The target is an IDEAL domain-containing protein from Planococcaceae.

Target sequence (residues cited without a prefix): MESNYSYAEFLKVVGKNSSTRHAEKLLNEIYLDLFLKHIHREQIKERLLTLIDISLDGRDEQSFRLYAEKLAKADEKD

Starting antibody Fv (heavy chain H: and light chain L:, each numbered sequentially): VH: QVQLVQSGAEVKKPGASVKVSCKASGYTFTSPYMNWVRQAPGQGLEWMGEINLNDGEPYYDEKFQGRVTMTRDTSISTAYMELSRLRSDDTAVYYCARSTSTDFNAFAYWGQGTTVTVSS VL: DIQMTQSPSFLSASVGDRVTITCRASQSIYYFLAWYQQKPEKAPKRLIYKASTLASGVPSRFSGSGSGTEFTLTISSLQPEDFATYYCQQLLRLPLTFGQGTKLEIK

Folding the sequences together gives this model.
Amino acid sequence: MESNYSYAEFLKVVGKNSSTRHAEKLLNEIYLDLFLKHIHREQIKERLLTLIDISLDGRDEQSFRLYAEKLAKADEKD
Amino acid sequence: QVQLVQSGAEVKKPGASVKVSCKASGYTFTSPYMNWVRQAPGQGLEWMGEINLNDGEPYYDEKFQGRVTMTRDTSISTAYMELSRLRSDDTAVYYCARSTSTDFNAFAYWGQGTTVTVSS
Amino acid sequence: DIQMTQSPSFLSASVGDRVTITCRASQSIYYFLAWYQQKPEKAPKRLIYKASTLASGVPSRFSGSGSGTEFTLTISSLQPEDFATYYCQQLLRLPLTFGQGTKLEIK
Repeated sequence: MESNYSYAEFLKVVGKNSSTRHAEKLLNEIYLDLFLKHIHREQIKERLLTLIDISLDGRDEQSFRLYAEKLAKADEKD
Repeated sequence: QVQLVQSGAEVKKPGASVKVSCKASGYTFTSPYMNWVRQAPGQGLEWMGEINLNDGEPYYDEKFQGRVTMTRDTSISTAYMELSRLRSDDTAVYYCARSTSTDFNAFAYWGQGTTVTVSS
Repeated sequence: DIQMTQSPSFLSASVGDRVTITCRASQSIYYFLAWYQQKPEKAPKRLIYKASTLASGVPSRFSGSGSGTEFTLTISSLQPEDFATYYCQQLLRLPLTFGQGTKLEIK
């Protein structure tokens, strides 16, 4: 599951039994992981666009087809 | 200069098959893919599929899967599209189309079109 | 599949007018879009590829713009010979889908 807690839902979950400092650290770790996953996806797309440009310059239509399909798939929702 | 010349018009009955040819001539750095596009009377363009002329591997739009067969004969520079179990709504002009190797992001070359009429 | 939607479906304009036709994709196609012109009883003719590159032999009054999901074809000063139907096509992912077309009529 890759859904985020809302701040309000997070507070309900960690409620009476957690320190505020511990809850904040957990939230920060979750956001950092999600941010890094987003950055990796964007880096993959950027590399695919570079490979596509190389394929176009090299007149390599088969490589273009491969990378373009991967690029389109990266933009699909799961 | 690339030229795509298609076979002549066809009249078919429902349930029959039609095989349209597309002969390429002229020198060029062309894409290895031959595309097939159809257009029903008064309607828009509909991409049907393509065939890689180098290895004969086809890819079909899901709408035509099971009814369309795309082949080629490299000895005479000709691609074929066969559509089986014809229905009246298969009445259309069928085009072959091809891009260049440098600008393979659009179809630069089009055949003149082949009219296929399906009627009882 | 990537759906391509053109607007408007019909457009009426006078010689000399600036005409704009819009094409929208159901997901990003980056710049992998082509524009075609088709006159009655003729095969389509390539106008624009890679969203904005003018094909050889096409008059400079034609231009394309856009990226991602929204694209435009512009005719800066409409001529009588521009009476035709215009199609966009995405070329990022199979199947290589077309828009439904825009019929341009001259007043």

All structures and outcomes here are computed predictions, untested by experiment.

## Variant 1

For the H:F104W/H:N105D variant, predicted affinity falls sharply relative to the starting design, the initial baseline. In CDR-H3, H:F104 nestles among target residues L56, R59, D60, E61 and F64, while H:N105 grazes L56 and F64. The variant has no reliable pose, but a larger ring may crowd this site, and aspartate may suit its nonpolar neighbors poorly.

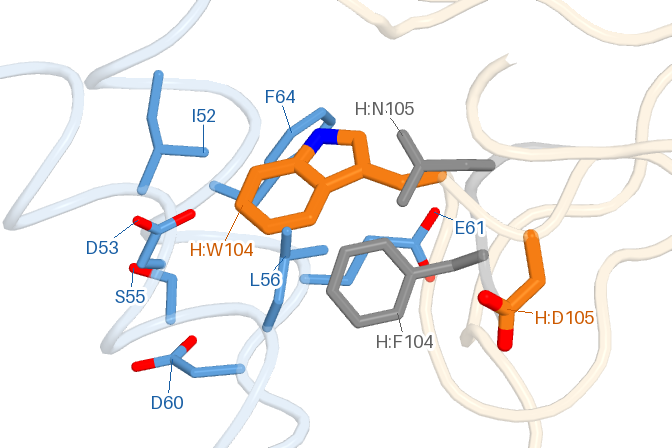
H:F104W/H:N105D overlaid on the baseline pose near L56, E61 and F64, with old side chains gray, new ones orange and target residues blue. Only one of the repeated predictions is pictured each time, with dashes for its possible hydrogen bonds; the description keeps to bonds found in a majority of the models.

## Variant 2

Modelled affinity after H:N105M/L:F32G stands below that of the baseline. Glycine removes the CDR-L1 ring that rests on I52 and F64. With placement uncertain, one plausible reading is that methionine in CDR-H3 cannot make up for this lost hydrophobic surface.

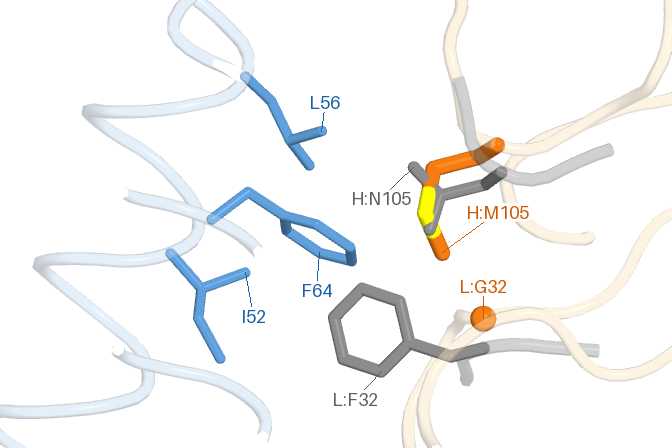
H:N105M/L:F32G with target I52, L56 and F64.

## Variant 3

For binding to the target, L:Q27R/L:L92V/L:R93K is predicted to be very harmful. In the baseline, L:Q27 of CDR-L1 hydrogen-bonds to the A72 backbone. In CDR-L3, L:L92 covers A68 and A72, and L:R93 forms salt bridges with E69 and E76. The new contacts are unresolved. Lysine preserves the charge, but valine may be too short to reach the alanines.

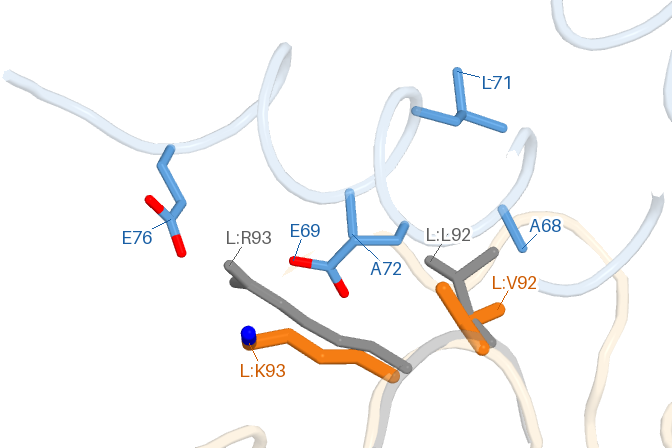
L:L92V/L:R93K overlaid on the baseline pose near target A68, E69, A72 and E76.

## Variant 4

H:Y33L/L:Y30F is expected to strongly disfavor complex formation. H:Y33 of CDR-H1 lies against E61 and R65, while L:Y30 of CDR-L1 contacts L49, L71 and D75, hydrogen-bonding to the last. No dependable pose emerges, and losing either the heavy-chain ring or the light-chain hydroxyl could be responsible.

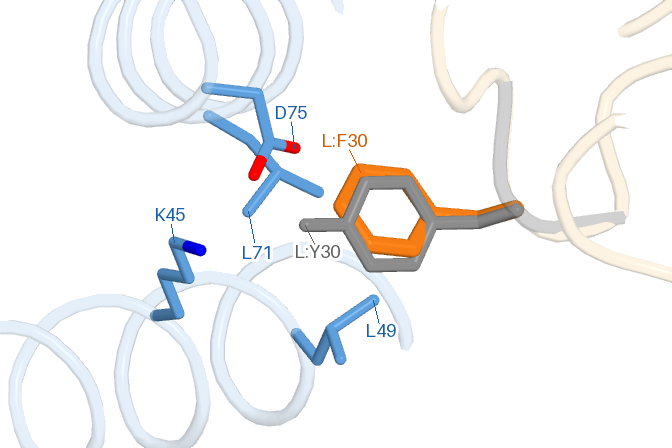
L:Y30F overlaid on the baseline pose near target L49, L71 and D75.

## Variant 5

Per the model, H:T102E/H:F104K probably lowers affinity substantially. In CDR-H3, H:T102 leans on R59, and H:F104 fills the adjoining site lined by L56 and F64. The variant cannot be placed reliably, but burying lysine there would presumably carry a desolvation cost.

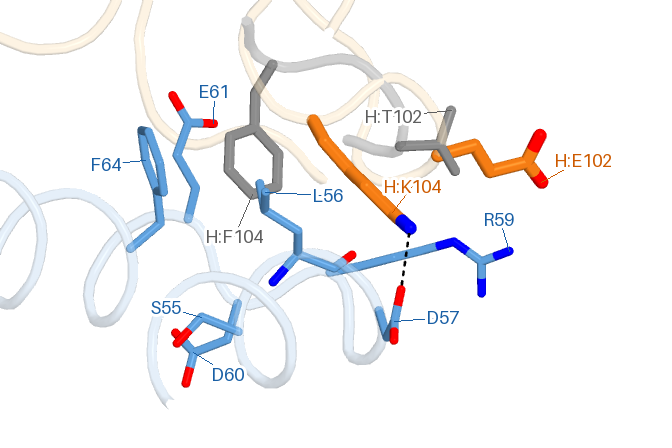
H:T102E/H:F104K with target L56, R59, E61 and F64.

## Variant 6

For the H:S101T/L:Y30F/L:L92F variant, computed affinity drops relative to the baseline. H:S101 of CDR-H3 only brushes R59 beforehand, and the new arrangement is uncertain. L:Y30F deletes the hydroxyl that bonds to D75, and L:L92F may be too bulky against the helix at A68 and A72.

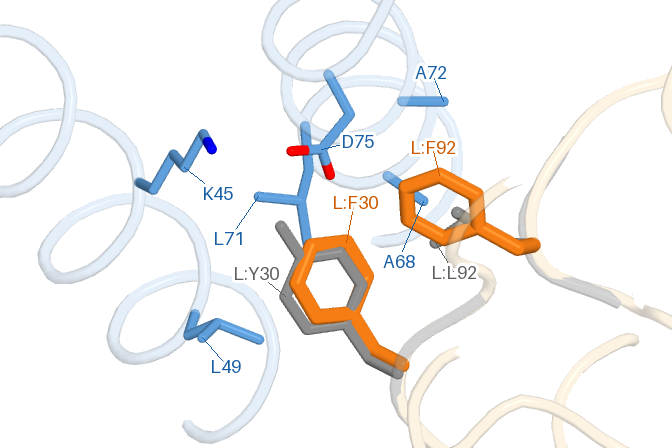
L:Y30F/L:L92F overlaid on the baseline pose near target A68, A72 and D75.

## Variant 7

Predicted affinity after H:N105F/L:L91A stands far above that of the baseline. Where asparagine in CDR-H3 hardly reaches the target, H:F105 packs against F64 and R65. Alanine in CDR-L3 skims F64, as leucine does before it. Elsewhere, L:F32 gains L56, and L:R93 loses its packing against E69 while keeping the salt bridge.

The new ring probably buries more of the hydrophobic patch around F64, and the smaller L:A91 may make room for it, although neither swap is tested alone. Both carry forward into the new baseline.

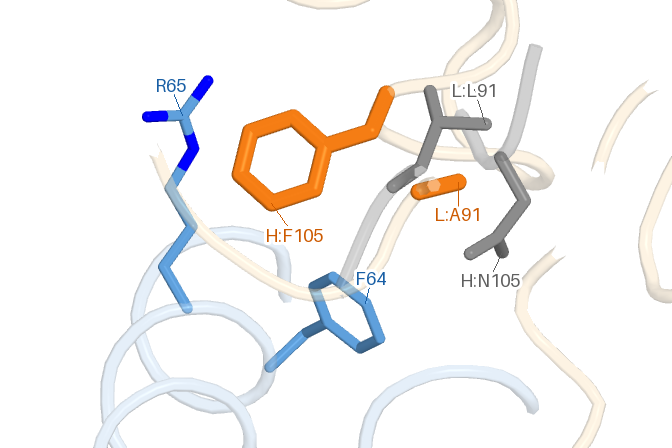
H:N105F/L:L91A near target F64 and R65, with the earlier binder overlaid on the variant's pose.

## Variant 8

For target binding, H:S99R/H:T102N/H:F104I is modelled as highly detrimental. Within CDR-H3, H:R99 replaces a serine lacking steady contact and forms a salt bridge with E61, but also approaches the positively charged R65. H:N102 trades packing against R59 for a hydrogen bond. H:I104 retains L56, E61 and F64 but gives up R59 and D60.

Nearby, H:F105 shifts from R65 to L56, and L:F32 loses L56. Charge repulsion and reduced aromatic packing plausibly outweigh the added polar bonds.

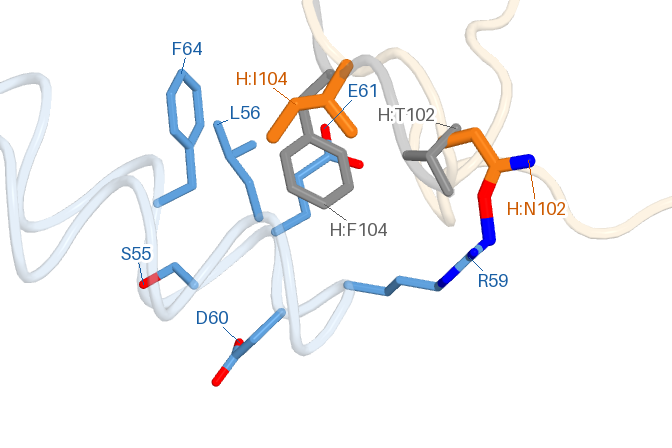
H:T102N/H:F104I with target L56, R59, E61 and F64.

## Variant 9

H:P58T/H:S101R/L:F32L is predicted to hinder complex formation severely. In the baseline, H:P58 of CDR-H2 makes no lasting contact, H:S101 sits near R59, and L:F32 spans I52, L56 and F64. Without a trustworthy pose, repulsion between H:R101 and R59, an altered CDR-H2 shape and reduced light-chain packing all remain possible causes.

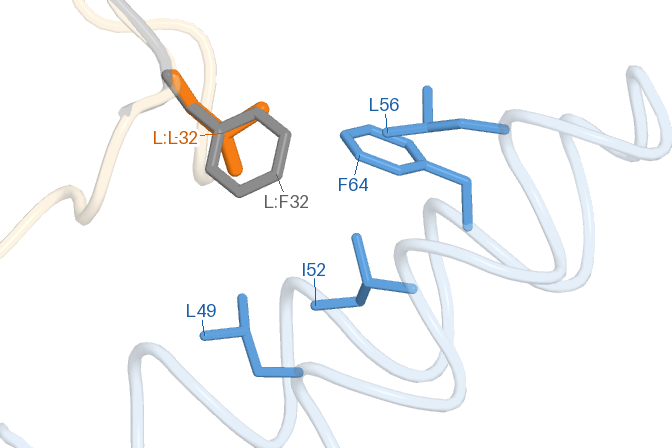
L:F32L overlaid on the baseline pose near target I52, L56 and F64.

## Variant 10

Per the model, H:F104V/L:Q27N probably reduces affinity. Valine keeps only E61 and F64 from the phenylalanine site, and the shorter L:N27 loses the bond to the A72 backbone. L:F32 moves from L56 to L49, and L:Y30 no longer packs against D75. H:F29 and H:S101 pick up R59, apparently without making up the difference.

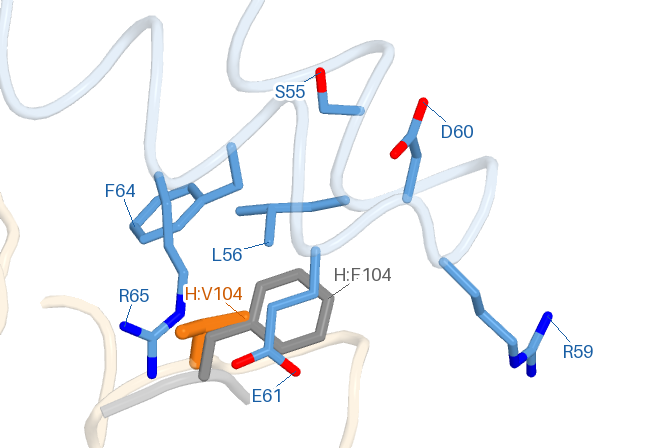
H:F104V with target L56, R59, E61 and F64.

## Variant 11

For the H:T102D/L:F32L variant, predicted affinity stays about level, and the baseline is kept. H:D102 replaces packing against R59 with a salt bridge, whereas L:L32 holds F64 but releases I52 and L56. H:S101 and L:Y31 add packing against R59 and D53, respectively. These gains may offset the loss of the ring, or each swap may matter little.

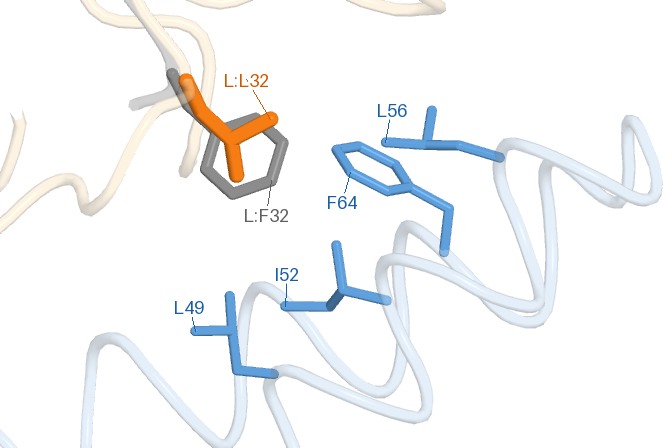
L:F32L with target L49, I52, L56 and F64.

## Variant 12

Computed affinity after H:F105Y/L:L92Y/L:R93Y lies far below that of the baseline. The swaps add a hydroxyl to the ring beside F64 and R65, enlarge the side chain over A68 and A72, and remove the charge paired with E69 and E76. Crowding along this target helix is plausible, though no firm pose confirms it.

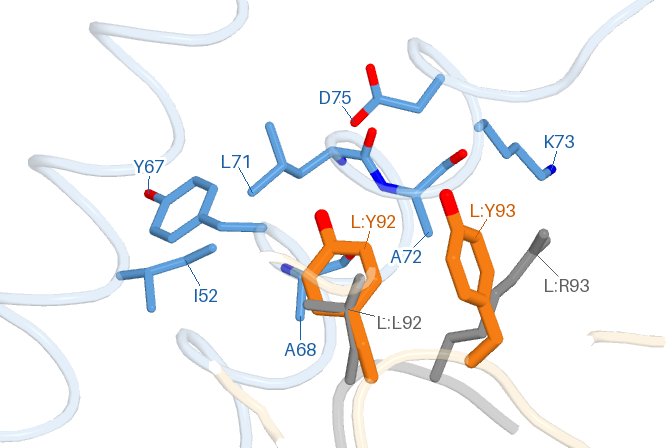
L:L92Y/L:R93Y overlaid on the baseline pose near target A68, L71 and A72.

## Variant 13

For binding to the target, H:T102E/H:A106S/L:R93N is predicted to be beneficial. In CDR-H3, H:E102 makes no steady contact, and H:S101 takes over the packing against R59. Neither H:A106 nor H:S106 engages the target consistently. In CDR-L3, L:N93 rests on E69 and A72 without arginine's salt bridges.

The contacts do not readily explain the gain, but they suggest that those bridges are dispensable here. All three swaps join the baseline.

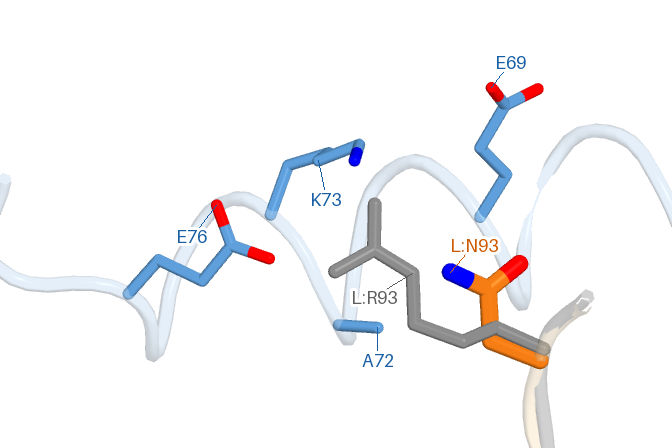
L:R93N with target E69, A72 and E76.

## Variant 14

H:F104D/L:Y30W/L:Y31D is expected to weigh heavily against complex formation. The variant's pose is undetermined, but the baseline contacts suggest repulsion. One aspartate replaces the ring beside D60 and E61, and the other replaces the CDR-L1 tyrosine that hydrogen-bonds to D53. Tryptophan also lacks the hydroxyl that L:Y30 offers D75.

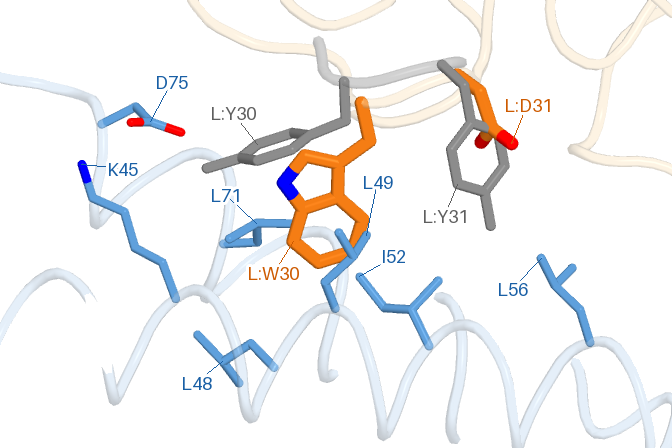
L:Y30W/L:Y31D overlaid on the baseline pose near target L49, I52, L71 and D75.

## Variant 15

Per the model, H:F105V/L:Y30N/L:F32Y probably weakens affinity greatly. The swaps remove the rings covering F64 and R65 on one side and L49 and L71 on the other, and add a hydroxyl near I52 and L56. No convincing pose results, so poorer hydrophobic burial remains an inference.

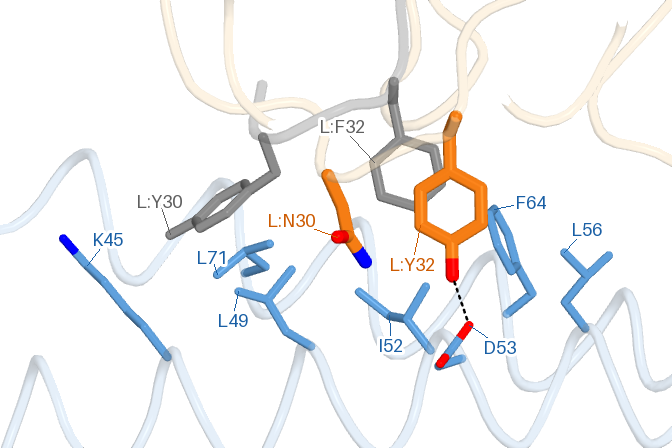
L:Y30N/L:F32Y with target L49, I52, L56, F64 and L71.

## Final design and target preferences

The best design is variant 13, which carries H:T102E/H:N105F/H:A106S/L:L91A/L:R93N. It is predicted to bind far better than the starting design, with moderate confidence in the modelled interface.

Final sequence: VH: QVQLVQSGAEVKKPGASVKVSCKASGYTFTSPYMNWVRQAPGQGLEWMGEINLNDGEPYYDEKFQGRVTMTRDTSISTAYMELSRLRSDDTAVYYCARSTSEDFFSFAYWGQGTTVTVSS VL: DIQMTQSPSFLSASVGDRVTITCRASQSIYYFLAWYQQKPEKAPKRLIYKASTLASGVPSRFSGSGSGTEFTLTISSLQPEDFATYYCQQALNLPLTFGQGTKLEIK

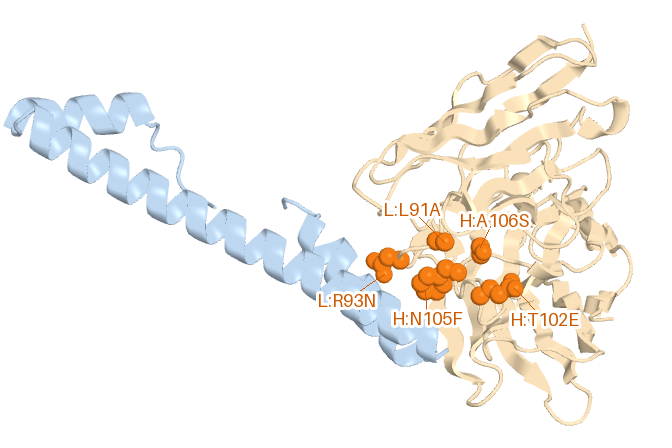
The final complex, with the target pale blue, the binder pale orange and side chains that differ from the start as orange spheres.

The predictions favor aromatic coverage of the target's hydrophobic patch at I52, L56 and F64, supplied by H:F104, H:F105 and L:F32. Every variant replacing either heavy-chain phenylalanine fares worse, while L:F32L is tolerated alongside H:T102D. They also favor L:Y30 against L49, L71 and D75, and the medium-sized aliphatic L:L92 over A68 and A72.

Around this core, the favored design pairs H:E50 with R65 and forms hydrogen bonds from H:S31 to E61, H:Y33 to Q62, H:S101 to R59, L:Q27 to the A72 backbone and L:Y31 to D53. Neutral L:N93 suffices beside E69, and added salt bridges bring no clear benefit.

Because swaps always come in groups, preferences at single positions are inferred. On that basis, the predictions argue against charging or resizing H:F104, shrinking or hydroxylating H:F105, removing the L:Y30 hydroxyl, putting an aromatic ring in place of L:L92, and bringing like charges near D53, R59 or R65.